# Editing a nanobody against a PilT domain protein

The target was a PilT protein domain protein from Acidobacteriota.

Target sequence: MSRIFWDTNVFIYLFENHAIHQKEAMALRTKMLVRGDELITSWVTVGEIQVQSPRRASIGNYSKYRDVIVQTARVLAFEEVASDRYREVRQLTSVRGPDAMQLACAAAAGVEIFVTNDKKLHGLQVPGIHFIASIASAEHLL

Starting nanobody, numbered sequentially: DVQLVESGGGLVQPGGSLRLSCAASESTVGTRIYAWYRQGPGEQRELVAVIFVGGGTNYADSVKGRFTISRDNAKNMVYLLMSNLRPEDTAVYYCNRERRGPWGQGTQVTVSS

The predicted pose of the binder on its target:
């Protein structure tokens, strides 16, 4: 049983019909449910999901996406411990903005895998995060 | 928090069929992720099937091709149609919103000749 952090786009793939990535997100979530892994994210995810992509605006209901995320995941706030981790992320990497906040929240919680398809993040070493992996790779690591 | 009440279990012969029902106290079944779990005698609770918000489904390998999860949003119901039942499917079946507890009482399914 592990703590697994999902970034914003992993939830979007779960919610939206993407030929390959939706199936990958469903497979990852199913394996986590079989294993009893804890799904973690942050309120940054909730904020981002309501404002990203014109496609989501046409089908999206903020209340609907928020409700699914809160039901599915433990949603972390960016508080004191995460703020200390944010400093480390900014010192150790070139990551900025929402990605740095997501990494900081994950590191503060101590997670086995930070799941993202953003290739720019895959090579990073962040204390408190054991692996940073794509959706497909995360499923294989579990 | 939401109340989930399972029903539809019973005694059935091998090869038979049953439909389990999960009545949710909330009015938004179609906007949540639901799952069926089961627990056999002396076993740990295991995932059986999951239905995602978009309607996509996944199953444990042991039930693929035999079980179907579905929902009726108007009735606030989630279903598990079980076909070609085997003795190893004998368990208490639970529905849940995929997050840990609270669990309902479950519904007993017994597959025996």
């Amino acid at each position: 049983m592990s703590r697994i952090f999902w970034d914003t786009n992993v939830f979007i793939y779960l919610f939206e019909n993407h030929a390959i990535h939706q199936k990958e997100a469903m497979a990852l979530r199913t394996k986590m449910l079989v294993r009893g892994d804890e799904l973690i994210t942050s309120w940054v995810t909730v904020g981002e999901i309501q404002v990203q992509s014109p496609r989501r605006a046409s089908i999206g209901n903020y209340s609907k996406y928020r409700d699914v995320i809160v039901q599915t995941a433990r949603v972390l706030a960016f508080e004191e411990v995460a703020s200390d981790r944010y400093r480390e992320v900014r010192q150790l990497t070139s990551v900025r903005g929402p990605d740095a906040m997501q990494l900081a929240c994950a590191a503060a919680a101590g997670v086995e895998i930070f799941v993202t398809n953003d290739k720019k993040l895959h090579g990073l070493q962040v204390p408190g995060i054991h692996f940073i992996a794509s959706i497909a790779s995360a499923e294989h690591l579990l | 928090d939401v109340q989930l009440v399972e029903s539809g279990g019973g005694l059935v012969q091998p090869g038979g069929s049953l439909r389990l029902s999960c009545a949710a106290s909330e009015s938004t079944v179609g906007t949540r992720i639901y799952a069926w779990y089961r627990q056999g005698p002396g076993e740990q609770r295991e995932l059986v099937a999951v239905i995602f918000v978009g309607g996509g489904t996944n199953y444990a390998d042991s039930v693929k091709g035999r079980f179907t999860i579905s929902r009726d949003n108007a009735k606030n119901m989630v279903y598990l149609l079980m076909s070609n039942l085997r003795p190893e499917d004998t368990a208490v079946y639970y529905c849940n919103r995929e997050r840990r507890g609270p669990w309902g009482q479950g519904t007993q399914v017994t597959v025996s000749s």

All structures and binding changes here were predicted by computer, not measured in the lab.

1. Arg99→Pro, in the binder's CDR3, pushed predicted binding downward. Arginine had made no steady contact, whereas proline lay against the target's Gln71. However, neighboring Glu98 lost its hold on the target's Thr72, including a hydrogen bond, perhaps because proline constrained the loop. The starting design remained the reference.

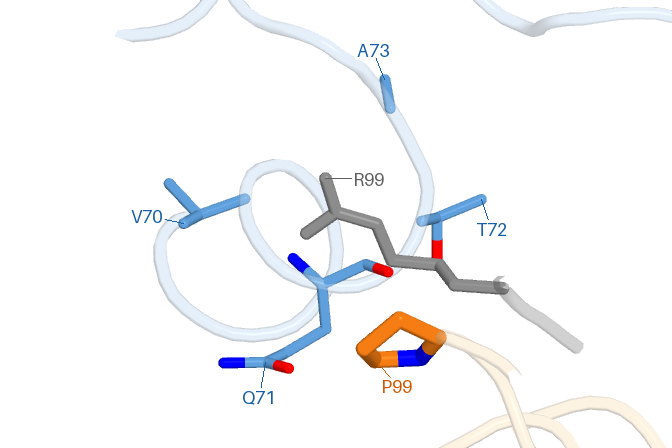
Arg99→Pro near the target's Val70 to Ala73, with the old side chain gray, the new one orange and target residues blue. The close-ups each come from a single predicted structure, whose polar contacts are dashed; the text goes by what most predictions agree on, which may be fewer bonds.

2. With Thr31→Phe in CDR1, predicted binding was stronger, and this candidate became the reference. Both side chains rested on the target's Lys64, but the ring offered more surface to lysine's hydrocarbon stem. The binder's Val53 also gained contact with the target's Phe15.

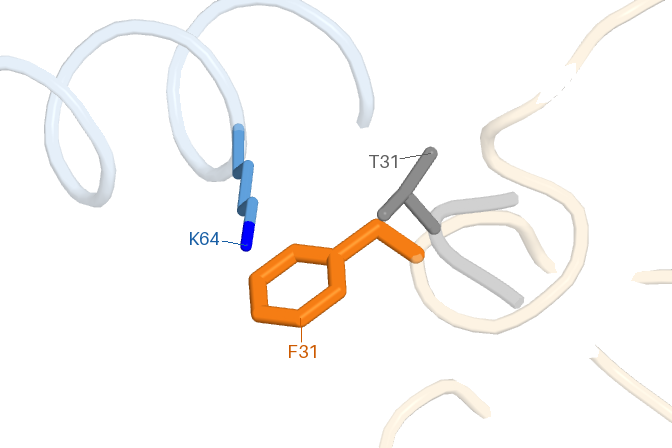
Thr31→Phe beside the target's Lys64.

3. The variant with Gly54→Gln in CDR2 and Glu98→Gly in CDR3 was a better binder in the model, and both edits were kept. Gln54 only brushed the target's Phe15, Asn17 and Gln22. Gly98 gave up glutamate's salt bridge to the target's Arg29 and its bond to Thr72, instead bonding to Arg29 through its backbone. The binder's Arg99 settled against Gln71 and Thr72. The salt bridge was apparently dispensable, though neither edit was tested alone.

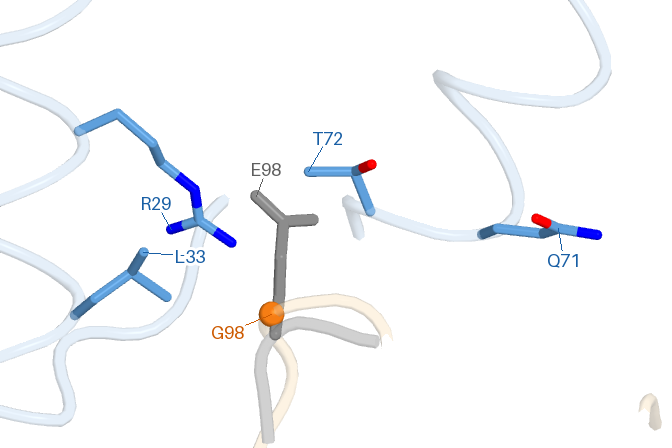
Glu98→Gly with the target's Arg29, Leu33, Gln71 and Thr72.

4. Together, Phe31→Tyr and Arg32→Tyr in CDR1 and Val53→Pro and Gly56→Tyr in CDR2 were strongly unfavorable for predicted binding. In the reference, Phe31 touched the target's Lys64, Tyr65 and Val68; tyrosine kept only Lys64. Tyr32 lacked arginine's hydrogen bond to the target's Gln71, Pro53 let go of Phe15, and Tyr56 leaned on Met26. The whole binder shifted, making blame hard to assign.

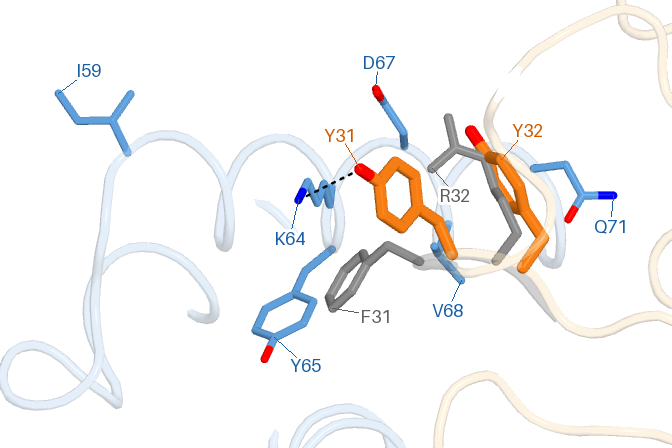
Arg32→Tyr and Phe31→Tyr with the target's Lys64, Tyr65, Asp67, Val68 and Gln71.

5. The predicted outcome of Phe31→Asn, Arg32→Tyr, Gln54→Arg and Asn58→Gly was a loss. Asn31 reached only the target's Lys64, while Tyr32 and Gly58 forfeited hydrogen bonds to its Gln71 and Thr30, respectively. Arg54 lay against the target's Phe15, but the binder's Val53 lost that contact. Any of these changes could have contributed.

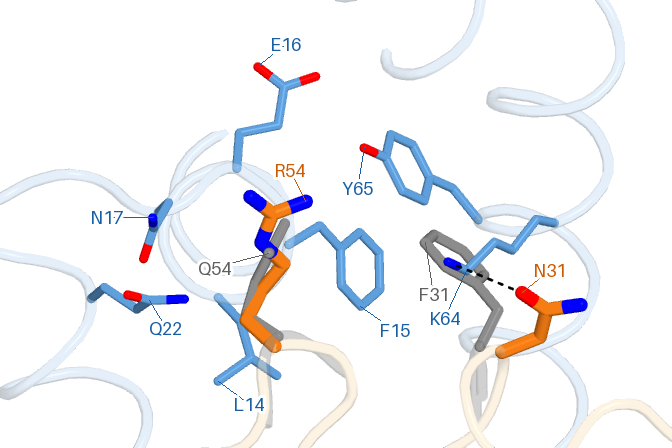
Gln54→Arg and Phe31→Asn with the target's Phe15, Asn17, Gln22, Lys64 and Tyr65.

6. Asn58→Gly alone, in CDR2, pushed predicted binding upward and was carried forward. The hydrogen bond to the target's Thr30 disappeared, but the binder's Val50 now met Thr30 and its Ile33 met Val68. Removing the side chain may have let the surfaces fit more closely. Candidate 5's loss therefore probably involved its other edits.

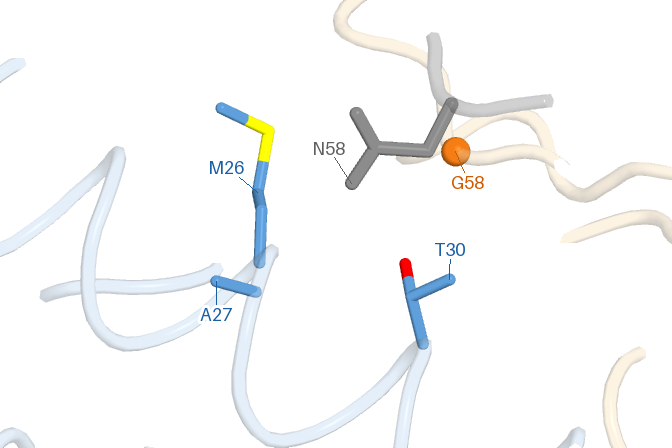
Asn58→Gly near the target's Met26, Ala27 and Thr30.

7. With Val50→Trp and Val53→Tyr in CDR2, predicted binding was much weaker than for the reference. Val50 had touched the target's Thr30 and Leu33; tryptophan extended to Met26 and Arg29 and hydrogen-bonded to Thr30. Yet the binder's Phe52 lost Arg29, and Tyr53 only grazed Phe15, where valine had sat firmly. The larger rings may have crowded an already fitted surface.

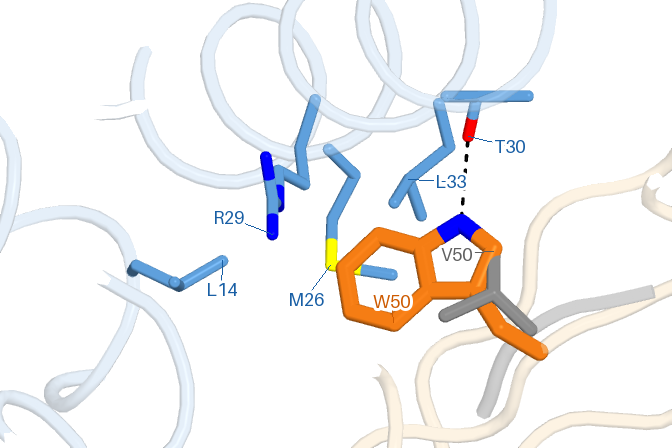
Val50→Trp with the target's Leu14, Met26, Arg29, Thr30 and Leu33.

8. The variant carrying Arg32→Tyr, Gly58→Ser, Arg99→Leu and Arg100→Lys was predicted to be a far worse binder. Tyr32 lost arginine's salt bridge to the target's Asp67 and its bond to Gln71. Ser58 restored a hydrogen bond to Thr30, while the binder's Val50 lost that residue. In CDR3, Leu99 turned from the target's Gln71 and Thr72 to Leu33, and Lys100 bonded to the backbone of Val70 and Ala73. The new bonds evidently did not compensate.

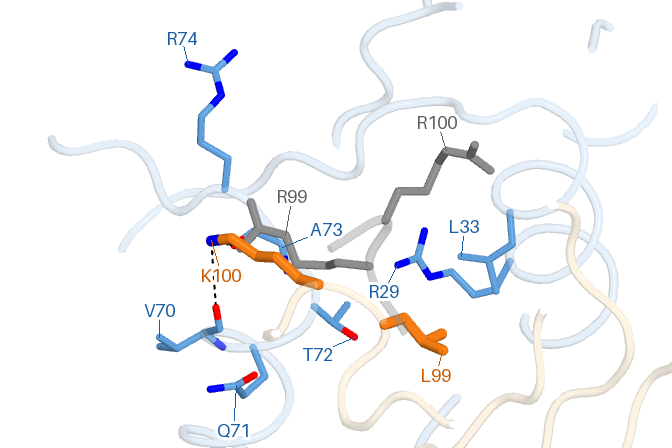
Arg99→Leu and Arg100→Lys with the target's Arg29, Leu33 and Val70 to Arg74.

9. Tyr59→Trp, in CDR2, was neutral for predicted binding and was not kept. Either ring merely skimmed the target's Thr30, suggesting that this position lay at the interface's edge.

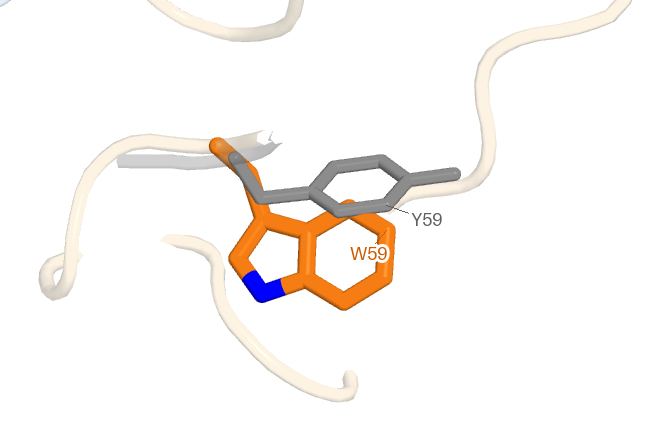
Tyr59→Trp, with no target residue close enough to be drawn.

10. The predicted outcome of Glu26→Gln, Phe31→Glu, Gly56→Phe and Tyr59→Ser was a large loss. Binder positions 26 and 59 had little or no contact before or after. Glu31 stayed beside the target's Lys64 without forming a salt bridge, and lost Tyr65 and Val68. Phe56 pressed on the target's Gln22 and Met26, where glycine had left room. Charge beside a hydrophobic patch and bulk at 56 were both plausible causes.

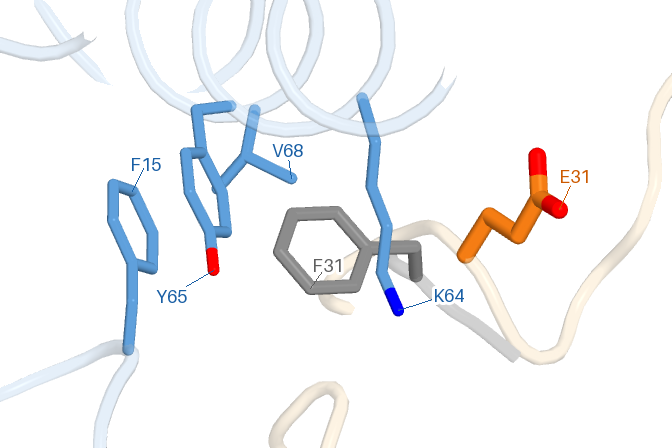
Phe31→Glu with the target's Phe15, Lys64, Tyr65 and Val68.

11. Arg32→Gln with Arg97→Ile, in CDR1 and CDR3, left predicted binding about where it was, so the reference stood. Gln32 kept the hydrogen bond to the target's Gln71 but not the salt bridge to Asp67, and Ile97 rested on Gln71 as arginine had. Neither positive charge seemed essential.

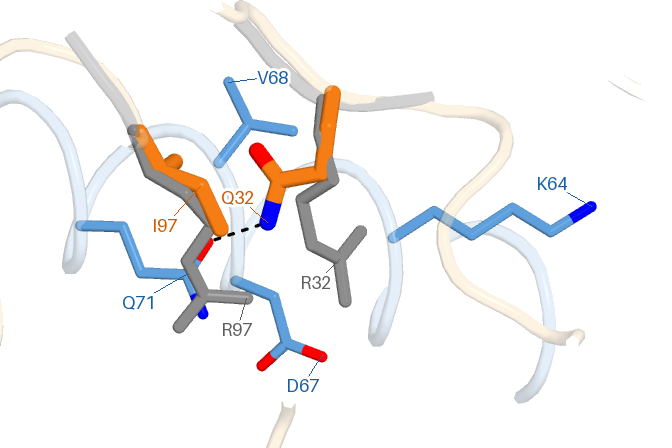
Arg32→Gln and Arg97→Ile with the target's Lys64, Asp67, Val68 and Gln71.

12. With Thr28→Asn in CDR1, predicted binding about matched the reference, which was retained. Threonine had no steady contact, and asparagine only approached the target's Lys64. The target's Gln71 traded its bond with the binder's Arg32 for one with the Ile33 backbone, apparently an even exchange.

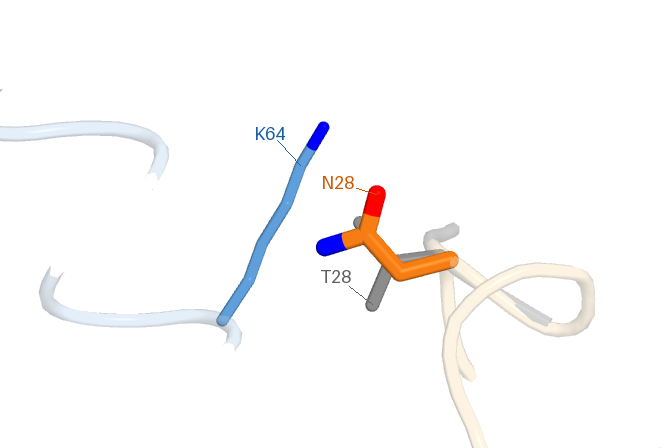
Thr28→Asn beside the target's Lys64.

13. The variant with Phe31→Asn, Arg32→Tyr, Val53→Leu and Arg99→Pro was a better binder in the model and became the reference. Asn31 and Tyr32 loosened CDR1's contacts, but Leu53 extended valine's reach from the target's Phe15 to Tyr65, which Phe31 had covered. Pro99 sat on the target's Thr72, and the binder's Arg100 bonded to Gln71 backbone to backbone, while Gly98 lost its bond to Arg29. Proline had hurt in candidate 1, when Glu98 still had a Thr72 bond to lose, so context probably mattered. No single edit could be credited.

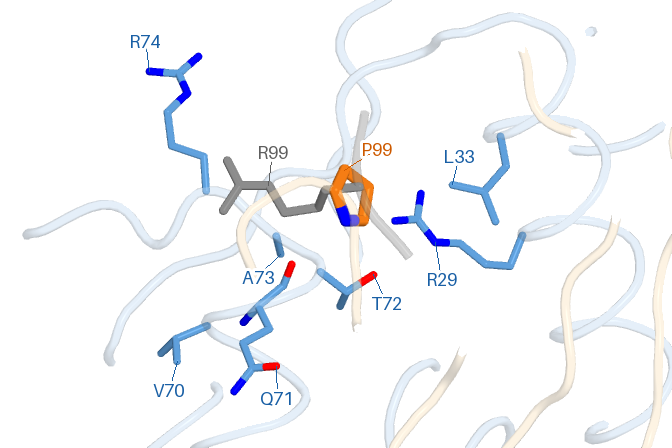
Arg99→Pro with the target's Arg29, Leu33 and Val70 to Arg74.

14. Arg100→Gln was neutral for predicted binding and was not adopted. Glutamine lost arginine's hydrogen bond to the target's Ala73 backbone, but kept the main-chain bond to Gln71 and still lay along Gln71, Ala73 and Arg74. Those shared contacts apparently mattered more than the charge.

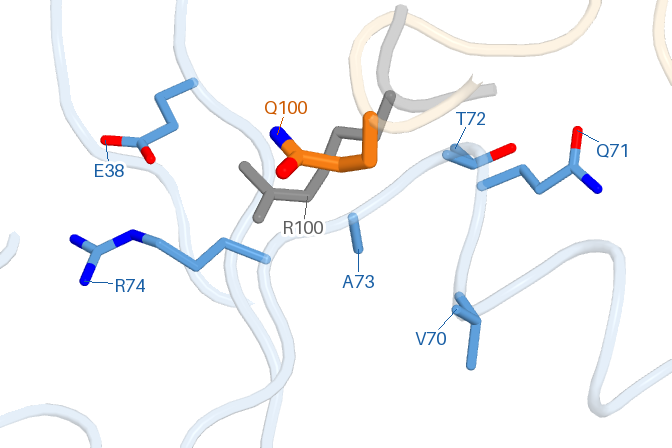
Arg100→Gln with the target's Glu38 and Val70 to Arg74.

15. The predicted outcome of Gln54→Gly, Gly56→Leu, Pro99→Thr and Gly101→Ala was a large loss. Gly54 surrendered glutamine's bond to the target's Phe15 backbone and its contact with Gln22, and Leu56 put bulk against Met26. Thr99 bonded to the backbone of the target's Gln71 and Thr72, but Ala101 lost glycine's main-chain bond to Gln71. Both loops changed, so either could have been responsible.

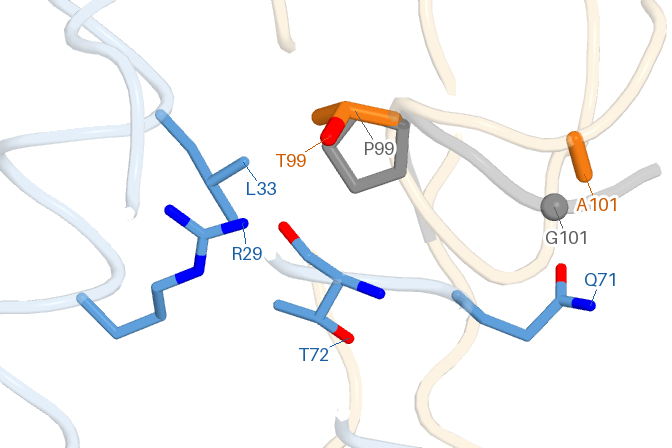
Pro99→Thr and Gly101→Ala with the target's Arg29, Leu33, Gln71 and Thr72.

16. Tyr32→His with Arg97→Glu scarcely moved predicted binding, and neither was kept. His32 hydrogen-bonded to the target's Gln71, which tyrosine had only brushed, and Glu97 bonded to it as arginine had. Since glutamine's amide both donates and accepts hydrogen bonds, it could plausibly accommodate the charge reversal.

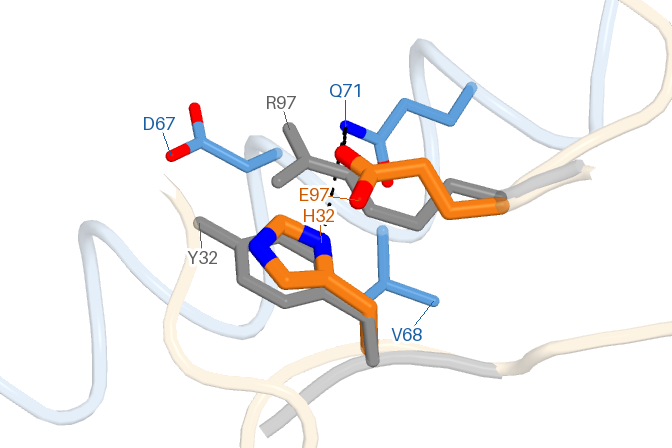
Tyr32→His and Arg97→Glu with the target's Asp67, Val68 and Gln71.

17. With Leu53→Phe and Arg100→Asp in place, predicted binding was much weaker than for the reference. Phe53 added the target's Lys64 and Val68 to leucine's contacts, but Asp100 lost every steady contact arginine had made. The binder's Arg97 and Pro99 also released Gln71 and Thr72. This pointed to the short, acidic aspartate unseating CDR3, although the larger ring could not be cleared.

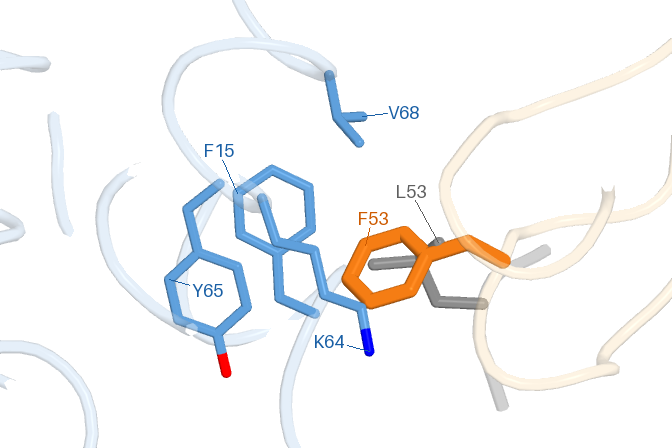
Leu53→Phe with the target's Phe15, Lys64, Tyr65 and Val68.

18. The variant with Gly58→Asp and Gly101→Lys was a worse binder in the model. Asp58 hydrogen-bonded to the target's Thr30, which glycine had hardly touched. Lys101 lay against Gln71 without glycine's main-chain bond, and the binder's Arg100 lost its bonds to Gln71 and Ala73. As with alanine, a side chain at 101 may have disturbed the backbone pairing.

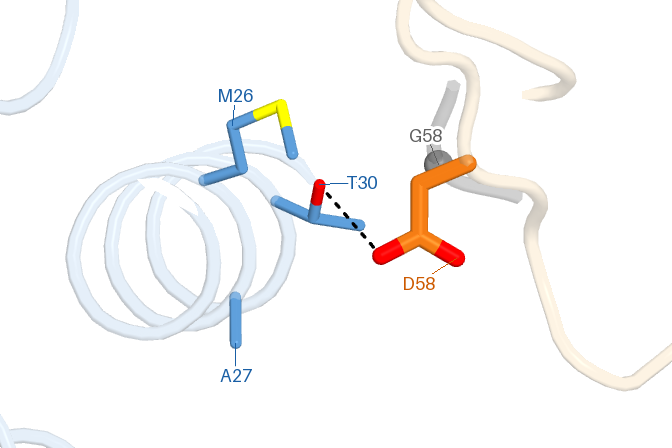
Gly58→Asp near the target's Met26, Ala27 and Thr30.

Candidate 13 was the best overall, with a confidently modelled interface and far better predicted binding than the start. It carried Thr31→Asn, Arg32→Tyr, Val53→Leu, Gly54→Gln, Asn58→Gly, Glu98→Gly and Arg99→Pro.

Final sequence: DVQLVESGGGLVQPGGSLRLSCAASESTVGNYIYAWYRQGPGEQRELVAVIFLQGGTGYADSVKGRFTISRDNAKNMVYLLMSNLRPEDTAVYYCNRGPRGPWGQGTQVTVSS

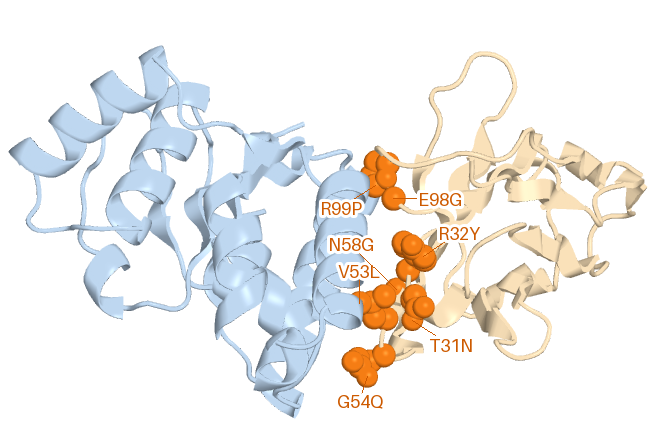
The final complex, target pale blue and binder pale orange, with side chains that differ from the start as orange spheres.

The predictions favored hydrophobic cover for the target's helices: binder Phe52 on Leu14, Met26 and Arg29, Leu47 and Val50 on Leu33, and Ile33 on Val68. Position 53 did best as a medium aliphatic residue against Phe15 and Tyr65, with Gln54 bonding to the Phe15 backbone. In CDR3, they favored Gly98, Pro99, a long polar residue at 100 and Gly101, an arrangement that paired the backbone with the target's Gln71. Binder positions 32 and 97 tolerated varied chemistry, and the original salt bridges were dispensable.

The predictions also favored glycine at binder position 58, even at the cost of a hydrogen bond. Bulk at 56, tryptophan at 50, aromatics or proline at 53, glutamate at 31, aspartate at 100 and side chains at 101 appeared only in losing combinations, so they looked best avoided, though none was tested alone.